Interviewer: The target is an archaeal ferric-chelate reductase (NAD(P)H), possibly only one domain of it. All structures and rankings discussed here are computed, and none of the binding has been measured. Residues are numbered straight along each chain, not by an antibody scheme.

Target sequence: MEKLYHLLYPMRVLLISSSHAGKDNIMPAAWVFPLSFDPPLFGAAISKKRFSYSLIHDSKAYAINTVASGMEKGMWLCGSKTGKDMDKFKEAGWKKENGKKTVLIADAPVSIECEVVDEYAAGDHIIFVGKAINVVKRREAKGLYHRGGEELEAI

Starting nanobody: QVQLVESGGGLVQAGDSLTLSCAASGRLSRLSRVGWFRQHPGKEREFVASILRKGGYTYYADSVKGRFTISRDDVKNMVYLQMNSLKPEDTAVYYCAAQRVADLDFGEEDIDYWGQGTQVTVSS

Folding the sequences together gives this model.
């Protein structure tokens, strides 16, 4: 049972926030990538089994939030529980900020809010292609990278 | 190859306590994240609790928070779930679960090793 994506470590950890019909979620993600400079497009590969999949699909929006040192406990929490039954912002101790179409994590150094313009099936994941519609830069911080297992590094 | 064997299930009354145990073959300290899931009759398995090896961070489903406590003993190669103030709604088959190398997520699809399950039945 070899997970081949581990060969690409270290990978930058991001938090994907989303909202629909009064429900919010935050999930940690490393399968987020730039796709285009003009227009500014990003991709996020998300399993259909995640609660965030339904929120993003139904709202056509998500936000990419960077992760800094000091946010590790909240990051692991967001990956450990389903958002259907809890308020991830409250549990992680992070302040919610309303964006144009979705929620942002006010504690994140940078938030990039995206409007979904395309979806592509890629095996057991969907790639959500998002056009950046709002960018909030709050502070400078080293990026947090996942080296595998419990190993995280700020670069 | 890791085998996980649960024990400690049974029939109890509402308000009772019960401790579930999970014995890991080999060294538990080589498993980054371990936890418990449960399956109610006719339902999908759901997350109950998890514990990371490094840092010892613990996480709980809202339905069990404050009542259940997860722990791990890497010397004895045991994972425990202390269940207090049990309710009929806690009736389920409980599964020990592990990731050899922790991923960012700990959902059912992210689990490398499953135990066989142990039945917990809480009568009113």
């Amino acid at each position: 049972m070899e997970k081949l994506y581990h060969l690409l470590y270290p990978m930058r950890v991001l938090l994907i926030s989303s909202s629909h019909a009064g429900k919010d979620n935050i999930m940690p993600a490393a399968w987020v990538f730039p796709l285009s400079f003009d227009p500014p497009l990003f991709g996020a590969a998300i399993s259909k089994k995640r609660f965030s999949y339904s929120l993003i699909h139904d709202s056509k929006a998500y936000a990419i939030n960077t992760v800094a040192s000091g946010m590790e406990k909240g990051m692991w929490l967001c990956g450990s529980k389903t958002g259907k039954d809890m308020d991830k912002f409250k549990e992680a101790g992070w302040k919610k900020e309303n964006g144009k179409k979705t929620v942002l994590i006010a504690d994140a150094p940078v938030s990039i809010e995206c409007e979904v313009v395309d979806e592509y099936a890629a095996g057991d994941h969907i790639i959500f292609v998002g056009k950046a519609i709002n960018v909030v830069k709050r502070r400078e911080a080293k990026g947090l990278y996942h080296r595998g297992g419990e190993e995280l590094e700020a670069i | 190859q890791v085998q996980l064997v649960e024990s400690g299930g049974g029939l109890v009354q509402a308000g009772d306590s019960l401790t579930l145990s999970c014995a890991a073959s080999g060294r538990l300290s080589r498993l980054s994240r371990v936890g418990w899931f449960r399956q109610h009759p006719g339902k999908e398995r759901e997350f109950v609790a998890s514990i990371l090896r490094k840092g010892g961070y613990t996480y709980y489903a809202d339905s069990v928070k404050g009542r259940f406590t997860i722990s791990r003993d890497d010397v004895k190669n045991m994972v425990y779930l202390q269940m207090n103030s049990l309710k009929p709604e806690d009736t389920a088959v409980y599964y020990c679960a592990a990731q050899r190398v922790a991923d960012l997520d700990f959902g059912e699809e992210d689990i490398d090793y499953w135990g066989q399950g142990t039945q917990v039945t809480v009568s009113s």

Take the variant Val101→Ala/Gly107→Leu first. What do the old residues do?

Designer: Both sit in CDR3, the nanobody's third binding loop. Val101 packs against the target's His6 and Gly148, while Gly107 has no steady contact. The variant ranks about level with the starting design, which stays the best design so far. Ala101 has only marginal contact with the target, but Leu107 now lies against its Arg50. The loss and the gain may roughly offset each other.

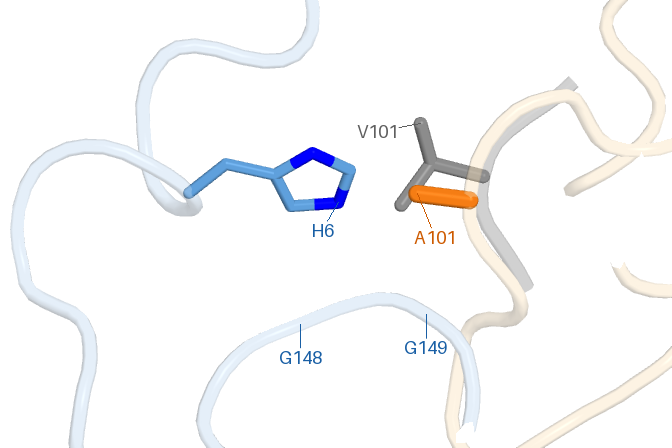
Val101→Ala, with the old side chain in gray, the new one in orange and the target's His6, Gly148 and Gly149 in blue. Here and below, any dashes link polar atoms that lie close in one sampled model; some don't hold up in repeat predictions, and the text doesn't count them.

Interviewer: Next is Gly55→Ser/Val101→Ile/Ala102→Leu, again from the starting design.

Designer: Gly55, in CDR2, hardly meets the target's Glu150. Val101 has the contacts just described, and Ala102 packs on Gly149 and pairs with it backbone to backbone. This variant ranks far better and becomes the best design so far. Ser55 hydrogen-bonds to Glu150 through both backbone and side chain. Ile101 keeps its predecessor's contacts, and Leu102 spreads over the target's Trp76, Gly149 and Glu150. The larger greasy surface plus a new polar contact probably helps, though the three substitutions can't be separated. It comes despite the loss of Arg53's salt bridge with Glu150.

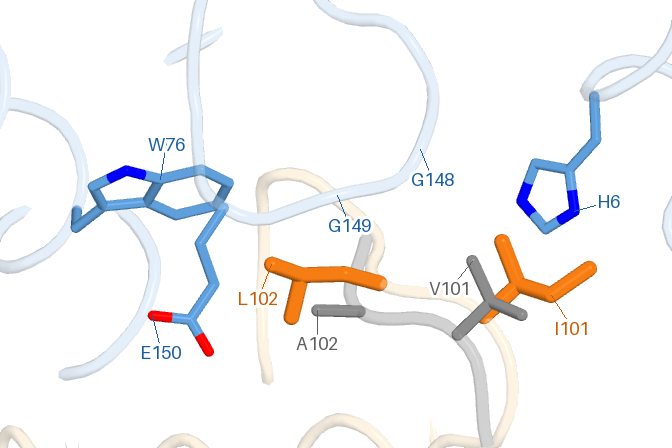
Val101→Ile and Ala102→Leu beside the target's His6, Trp76, Gly148, Gly149 and Glu150.

Interviewer: With Ser55, Ile101 and Leu102 carried forward, what about Arg33→Gln/Gly107→Ser?

Designer: Arg33, in CDR1, hydrogen-bonds to the target's Ser80. Gly107 only grazes Arg50 and Thr82. The variant ranks far worse, so the best design so far is unchanged. Gln33 loses the Ser80 hydrogen bond, even though Ser107 gains one to Arg50 and packs on the target's Lys81. Gln is shorter than Arg and uncharged, which may explain the lost contact, but the pair doesn't show which substitution does the damage.

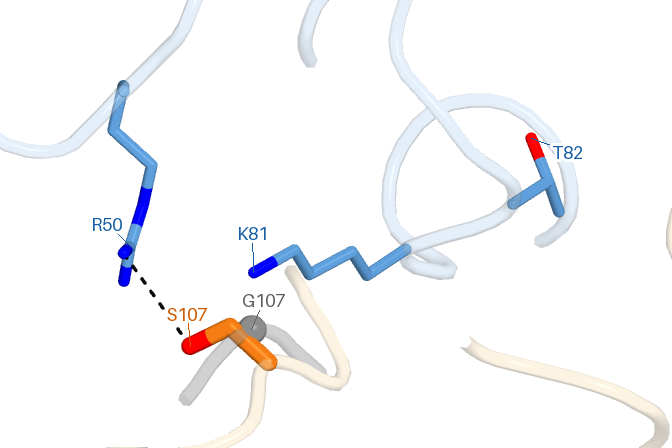
Gly107→Ser beside the target's Arg50, Lys81 and Thr82.

Interviewer: Arg33 changes again in Arg33→Leu/Asp103→Tyr. What is at stake at 103?

Designer: Asp103, in CDR3, forms a salt bridge with the target's Lys3, hydrogen-bonds to Tyr5 and His6, and packs on Tyr5. The variant ranks far worse and isn't carried forward. Leu33 finds no steady partner. Tyr103 still packs on Lys3 and Tyr5, but it has no negative charge to offer Lys3. Either loss could matter, and they arrive together.

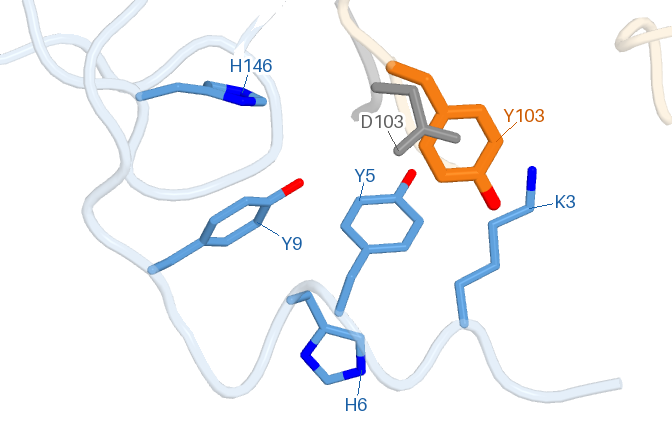
Asp103→Tyr beside the target's Lys3, Tyr5, His6, Tyr9 and His146.

Interviewer: Then consider Arg33→Asn by itself.

Designer: That tests the Ser80 hydrogen bond alone. It ranks far worse, and the best design so far stands. Asn33 scarcely reaches Ser80, probably because its side chain is much shorter. The whole predicted pose also shifts: the binder's Asp62 loses its salt bridge with the target's Lys81, while Leu52 and Tyr57 gain packing on Trp76. Those gains evidently don't compensate.

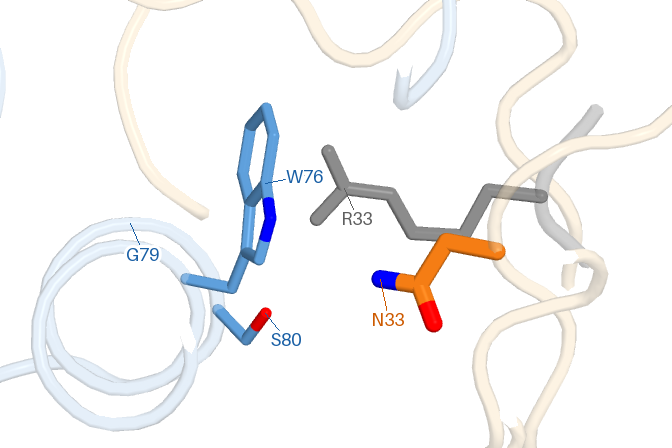
Arg33→Asn beside the target's Trp76, Gly79 and Ser80.

Interviewer: Another single substitution: Asp105→Gln.

Designer: Asp105, in CDR3, packs on the target's Pro28 and Arg50 and forms a salt bridge with Arg50. Gln105 ranks better and joins the best design so far. The salt bridge goes, but the longer side chain packs on Met27, Pro28, Arg50 and Gly79. Broader contact may outweigh the lost charge pair, especially as the binder's Glu109 and Asp110 still offer negative charge to Arg50.

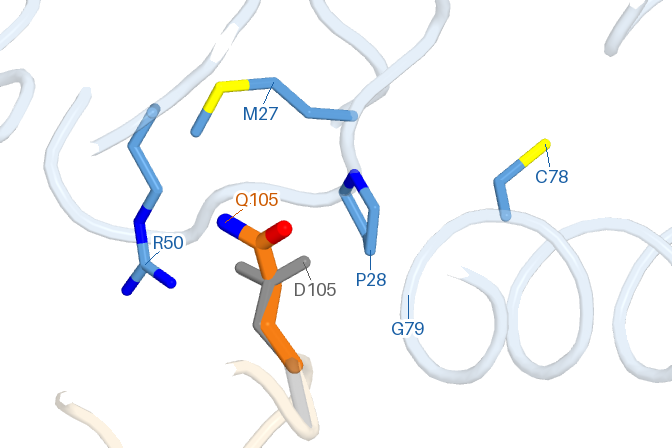
Asp105→Gln beside the target's Met27, Pro28, Arg50, Cys78 and Gly79.

Interviewer: Now Arg100→Tyr/Leu104→Val.

Designer: Arg100 has no steady target contact. Leu104 is buried among the target's Val13, Pro28, Ala29, Ala30, Met75, Trp76 and His146. The variant ranks far worse and is set aside. The prediction doesn't settle on a reliable placement, so new contacts can't be read. Val is smaller than Leu and might fill that greasy pocket less well, but Tyr100 could also contribute.

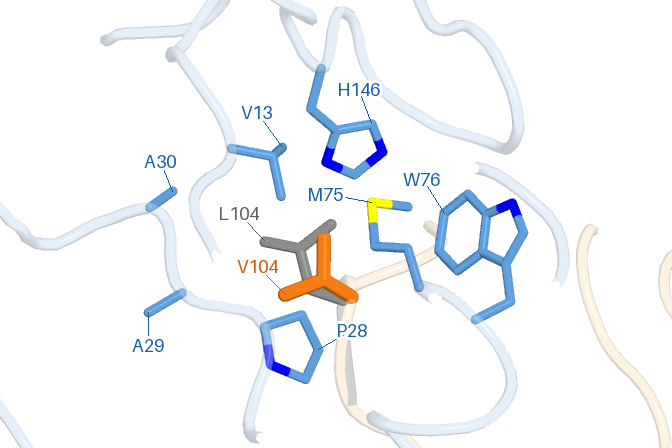
Leu104→Val beside the target's Val13, Pro28, Ala29, Ala30, Met75, Trp76 and His146.

Interviewer: Position 104 returns in Ile101→Gln/Leu104→Ala. What happens?

Designer: Ile101 packs on the target's His6 and Gly148, and Leu104 fills the pocket just described. This variant also ranks far worse, leaving the best design so far in place. Gln101 has little contact left, Ala104 keeps only Val13, and the pose moves. Both substitutions remove greasy surface, which likely hurts here, though their shares are unknown.

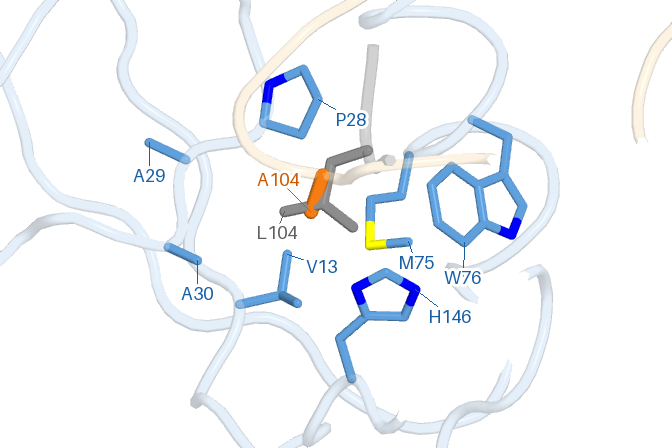
Leu104→Ala beside the target's Val13, Pro28, Ala29, Ala30, Met75, Trp76 and His146.

Interviewer: What about Leu52→Arg/Ile101→Val/Gln105→His?

Designer: Leu52, in CDR2, packs on the target's Glu150. Ile101 and Gln105 have the contacts already given. The variant ranks worse, and the best design so far holds. Yet Arg52 gains a salt bridge with Glu150 and packing on Trp76, Val101 keeps its contacts, and His105 adds a hydrogen bond to Pro28's backbone. The binder's Phe47 does lose its packing on Ser80 and Lys81, but the contacts don't clearly explain the result.

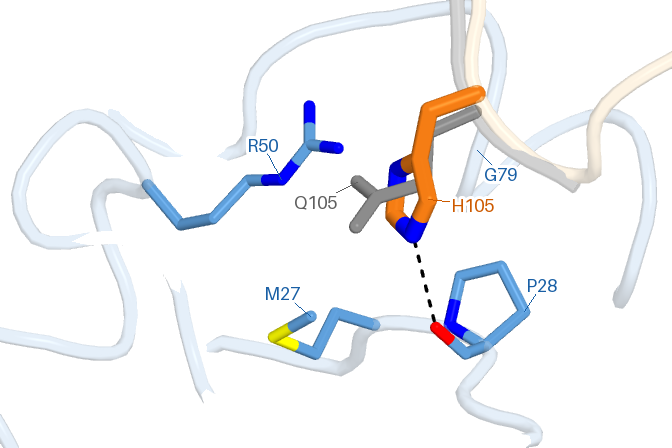
Gln105→His beside the target's Met27, Pro28, Arg50 and Gly79.

Interviewer: His105 appears again in Arg53→Ile/Asp103→Glu/Gln105→His.

Designer: Arg53, in CDR2, hydrogen-bonds to Glu150 through its backbone. Asp103 and Gln105 have their earlier roles. The variant ranks about the same, so nothing is carried forward. Ile53 nearly loses touch with Glu150, while Glu103 retains all of Asp103's contacts, consistent with its matching charge. His105 again bonds to Pro28's backbone. No single effect can be singled out.

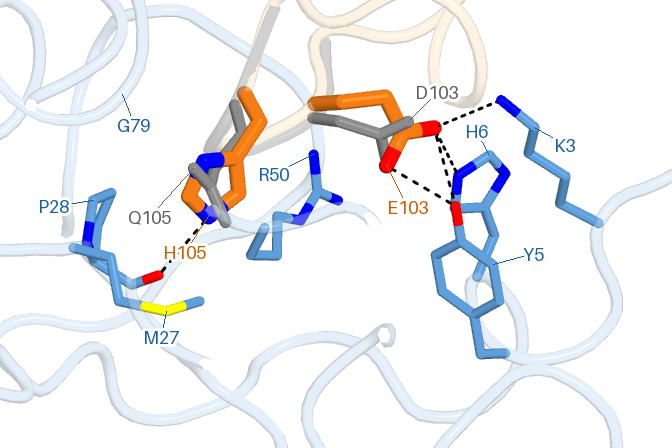
Asp103→Glu and Gln105→His beside the target's Lys3, Tyr5, His6, Met27, Pro28, Arg50 and Gly79.

Interviewer: Next, Asp103→Ser/Phe106→Pro/Asp110→Asn, all in CDR3.

Designer: Asp103 holds Lys3, Tyr5 and His6. Phe106 pairs with the target's Gly79 backbone to backbone, and Asp110 forms a salt bridge with Arg50 plus a backbone hydrogen bond to Lys3. The variant ranks far worse and is dropped. No trustworthy placement emerges, so the new contacts are unknown. Two negative charges facing a basic surface disappear, a plausible cost, but Pro106 may matter as well.

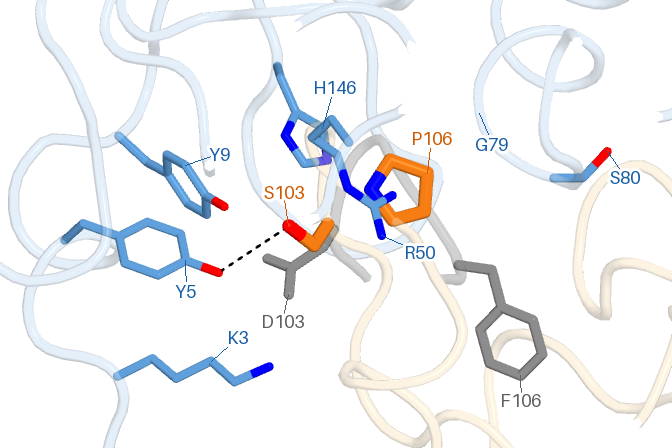
Asp103→Ser and Phe106→Pro beside the target's Lys3, Tyr5, Tyr9, Arg50, Gly79, Ser80 and His146.

Interviewer: And Phe106→Tyr/Gly107→Tyr/Asp110→Ser?

Designer: Phe106 and Asp110 have the roles just described; Gly107 merely brushes Thr82. This variant ranks far worse too, and the best design so far remains. Tyr106 keeps the backbone pairing with Gly79, and Tyr107 packs on Arg50. Ser110 keeps its backbone bond to Lys3 but, being uncharged, loses the salt bridge with Arg50. That may contribute, as may the Arg33 hydrogen bond to Ser80, which also vanishes.

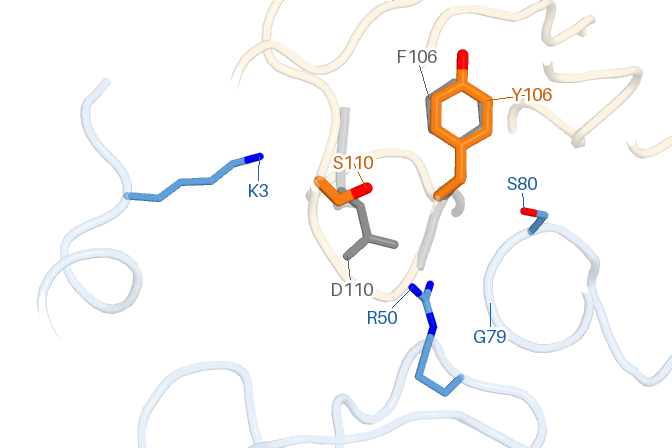
Phe106→Tyr and Asp110→Ser beside the target's Lys3, Arg50, Gly79 and Ser80.

Interviewer: Consider Tyr59→Met/Asp112→Pro.

Designer: Tyr59, in CDR2, packs on the target's Trp76, Leu77 and Ser80. Asp112, in CDR3, forms a salt bridge with Lys3. The variant ranks far worse and goes no further. Met59 keeps Leu77 and Ser80 but not Trp76, and Pro112 has no steady contact. The pose shifts, and Arg33 loses Ser80. Losing an aromatic ring and a charge may both count, but they aren't separated.

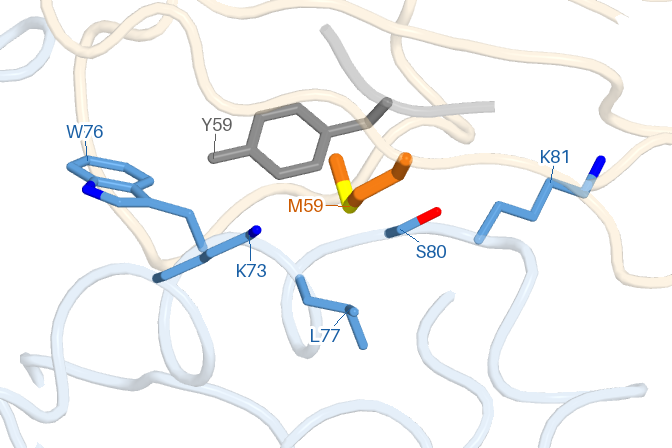
Tyr59→Met beside the target's Lys73, Trp76, Leu77, Ser80 and Lys81.

Interviewer: What of Ile101→Ser/Glu109→Tyr?

Designer: Ile101 packs on His6 and Gly148. Glu109, also in CDR3, forms a salt bridge with Arg50, packs on Lys49 and Arg50, and hydrogen-bonds to the target's Ser47. The variant ranks far worse, leaving the best design so far untouched. Ser101 makes only slight contact, and Tyr109 retains just Lys49. Lost greasy packing and lost negative charge are both reasonable suspects.

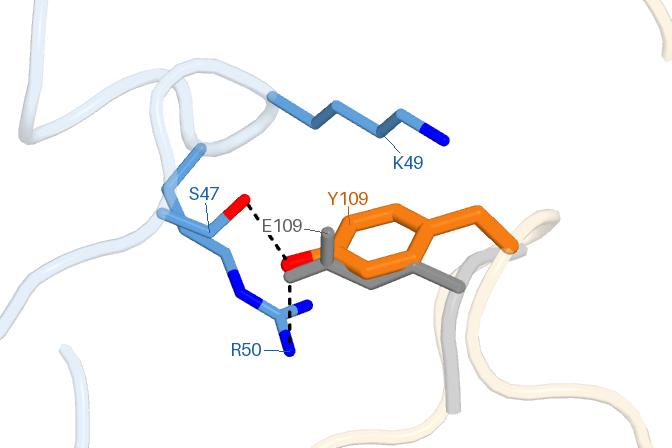
Glu109→Tyr beside the target's Ser47, Lys49 and Arg50.

Interviewer: Arg100→Lys is tried alone. Does it matter?

Designer: Arg100 has no steady target contact. The variant ranks about level and isn't adopted. Lys100 has none either, and it preserves the positive charge, so a small effect is unsurprising.

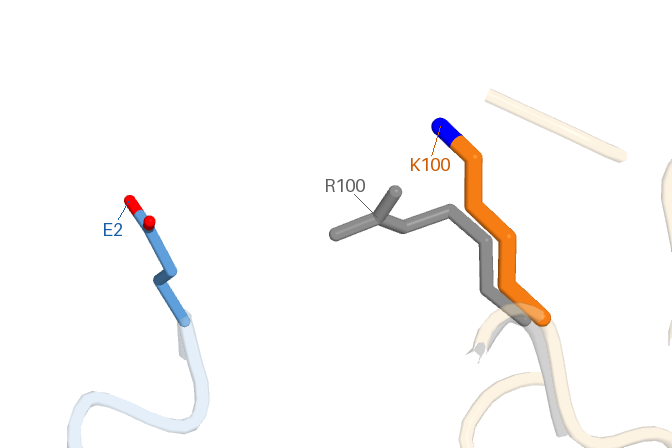
Arg100→Lys, shown with the target's Glu2.

Interviewer: And Leu52→Met/Arg53→Ile?

Designer: Leu52 packs on Glu150, and Arg53 bonds to Glu150 through its backbone. The variant ranks better and becomes the best design so far. Met52 packs on both Trp76 and Glu150, while Ile53 hardly touches the target. Lys54 also loses its salt bridge with Glu151. Met's reach to Trp76 may help, but the two substitutions come as a pair.

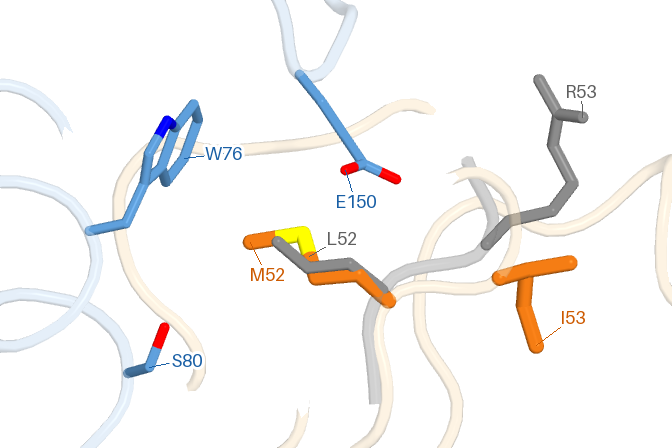
Leu52→Met and Arg53→Ile beside the target's Trp76, Ser80 and Glu150.

Interviewer: Where does that leave the overall best?

Designer: It is this last variant, which ranks far better than the starting design. It combines Leu52→Met, Arg53→Ile, Gly55→Ser, Val101→Ile, Ala102→Leu and Asp105→Gln.

Final design: QVQLVESGGGLVQAGDSLTLSCAASGRLSRLSRVGWFRQHPGKEREFVASIMIKSGYTYYADSVKGRFTISRDDVKNMVYLQMNSLKPEDTAVYYCAAQRILDLQFGEEDIDYWGQGTQVTVSS

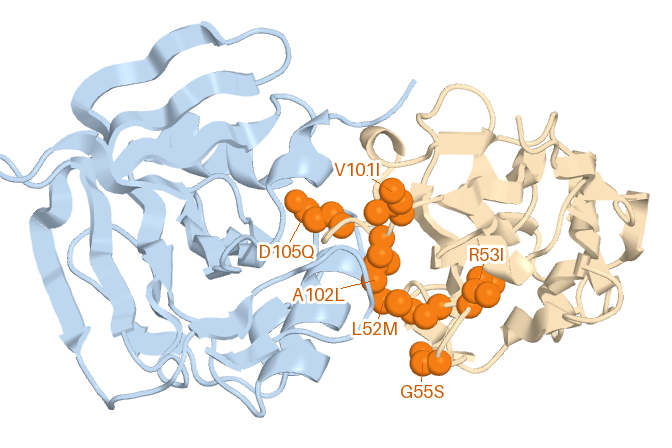
The whole final complex, with the target in pale blue, the binder in pale orange and the side chains that differ from the start as orange spheres.

Interviewer: So what does this target want from a binder?

Designer: The predictions favor keeping Arg33 for Ser80: Asn alone ranks far worse, and the variants carrying Gln or Leu do too. They also favor Gln over Asp at 105, where breadth of contact seems to beat one more charge. His105 remains unresolved.

The other lessons are less certain, because the substitutions came in groups. Leu104 looks like the greasy anchor in the pocket around Pro28 and Trp76, and both variants that shrink it rank far worse. Position 101 seems to suit a modest greasy side chain; variants with polar Gln or Ser fall far behind. Leu102 and Ser55 belong to the largest gain, and Met52 to a later one. An aromatic ring at 59 looks worth keeping for Trp76.

Acidic side chains at 103, 109, 110 and 112 face the target's basic Lys3 and Arg50. Every variant that removes one of these charges ranks far worse, whereas Glu103 keeps Asp103's contacts in a variant that ranks level.

Avoid judging a substitution by added contacts alone. Extra packing on Trp76 appears in several variants that rank far worse, and new contacts at 107 never accompany a better rank. At 100, swapping Arg for Lys changes little, so effort is better spent elsewhere.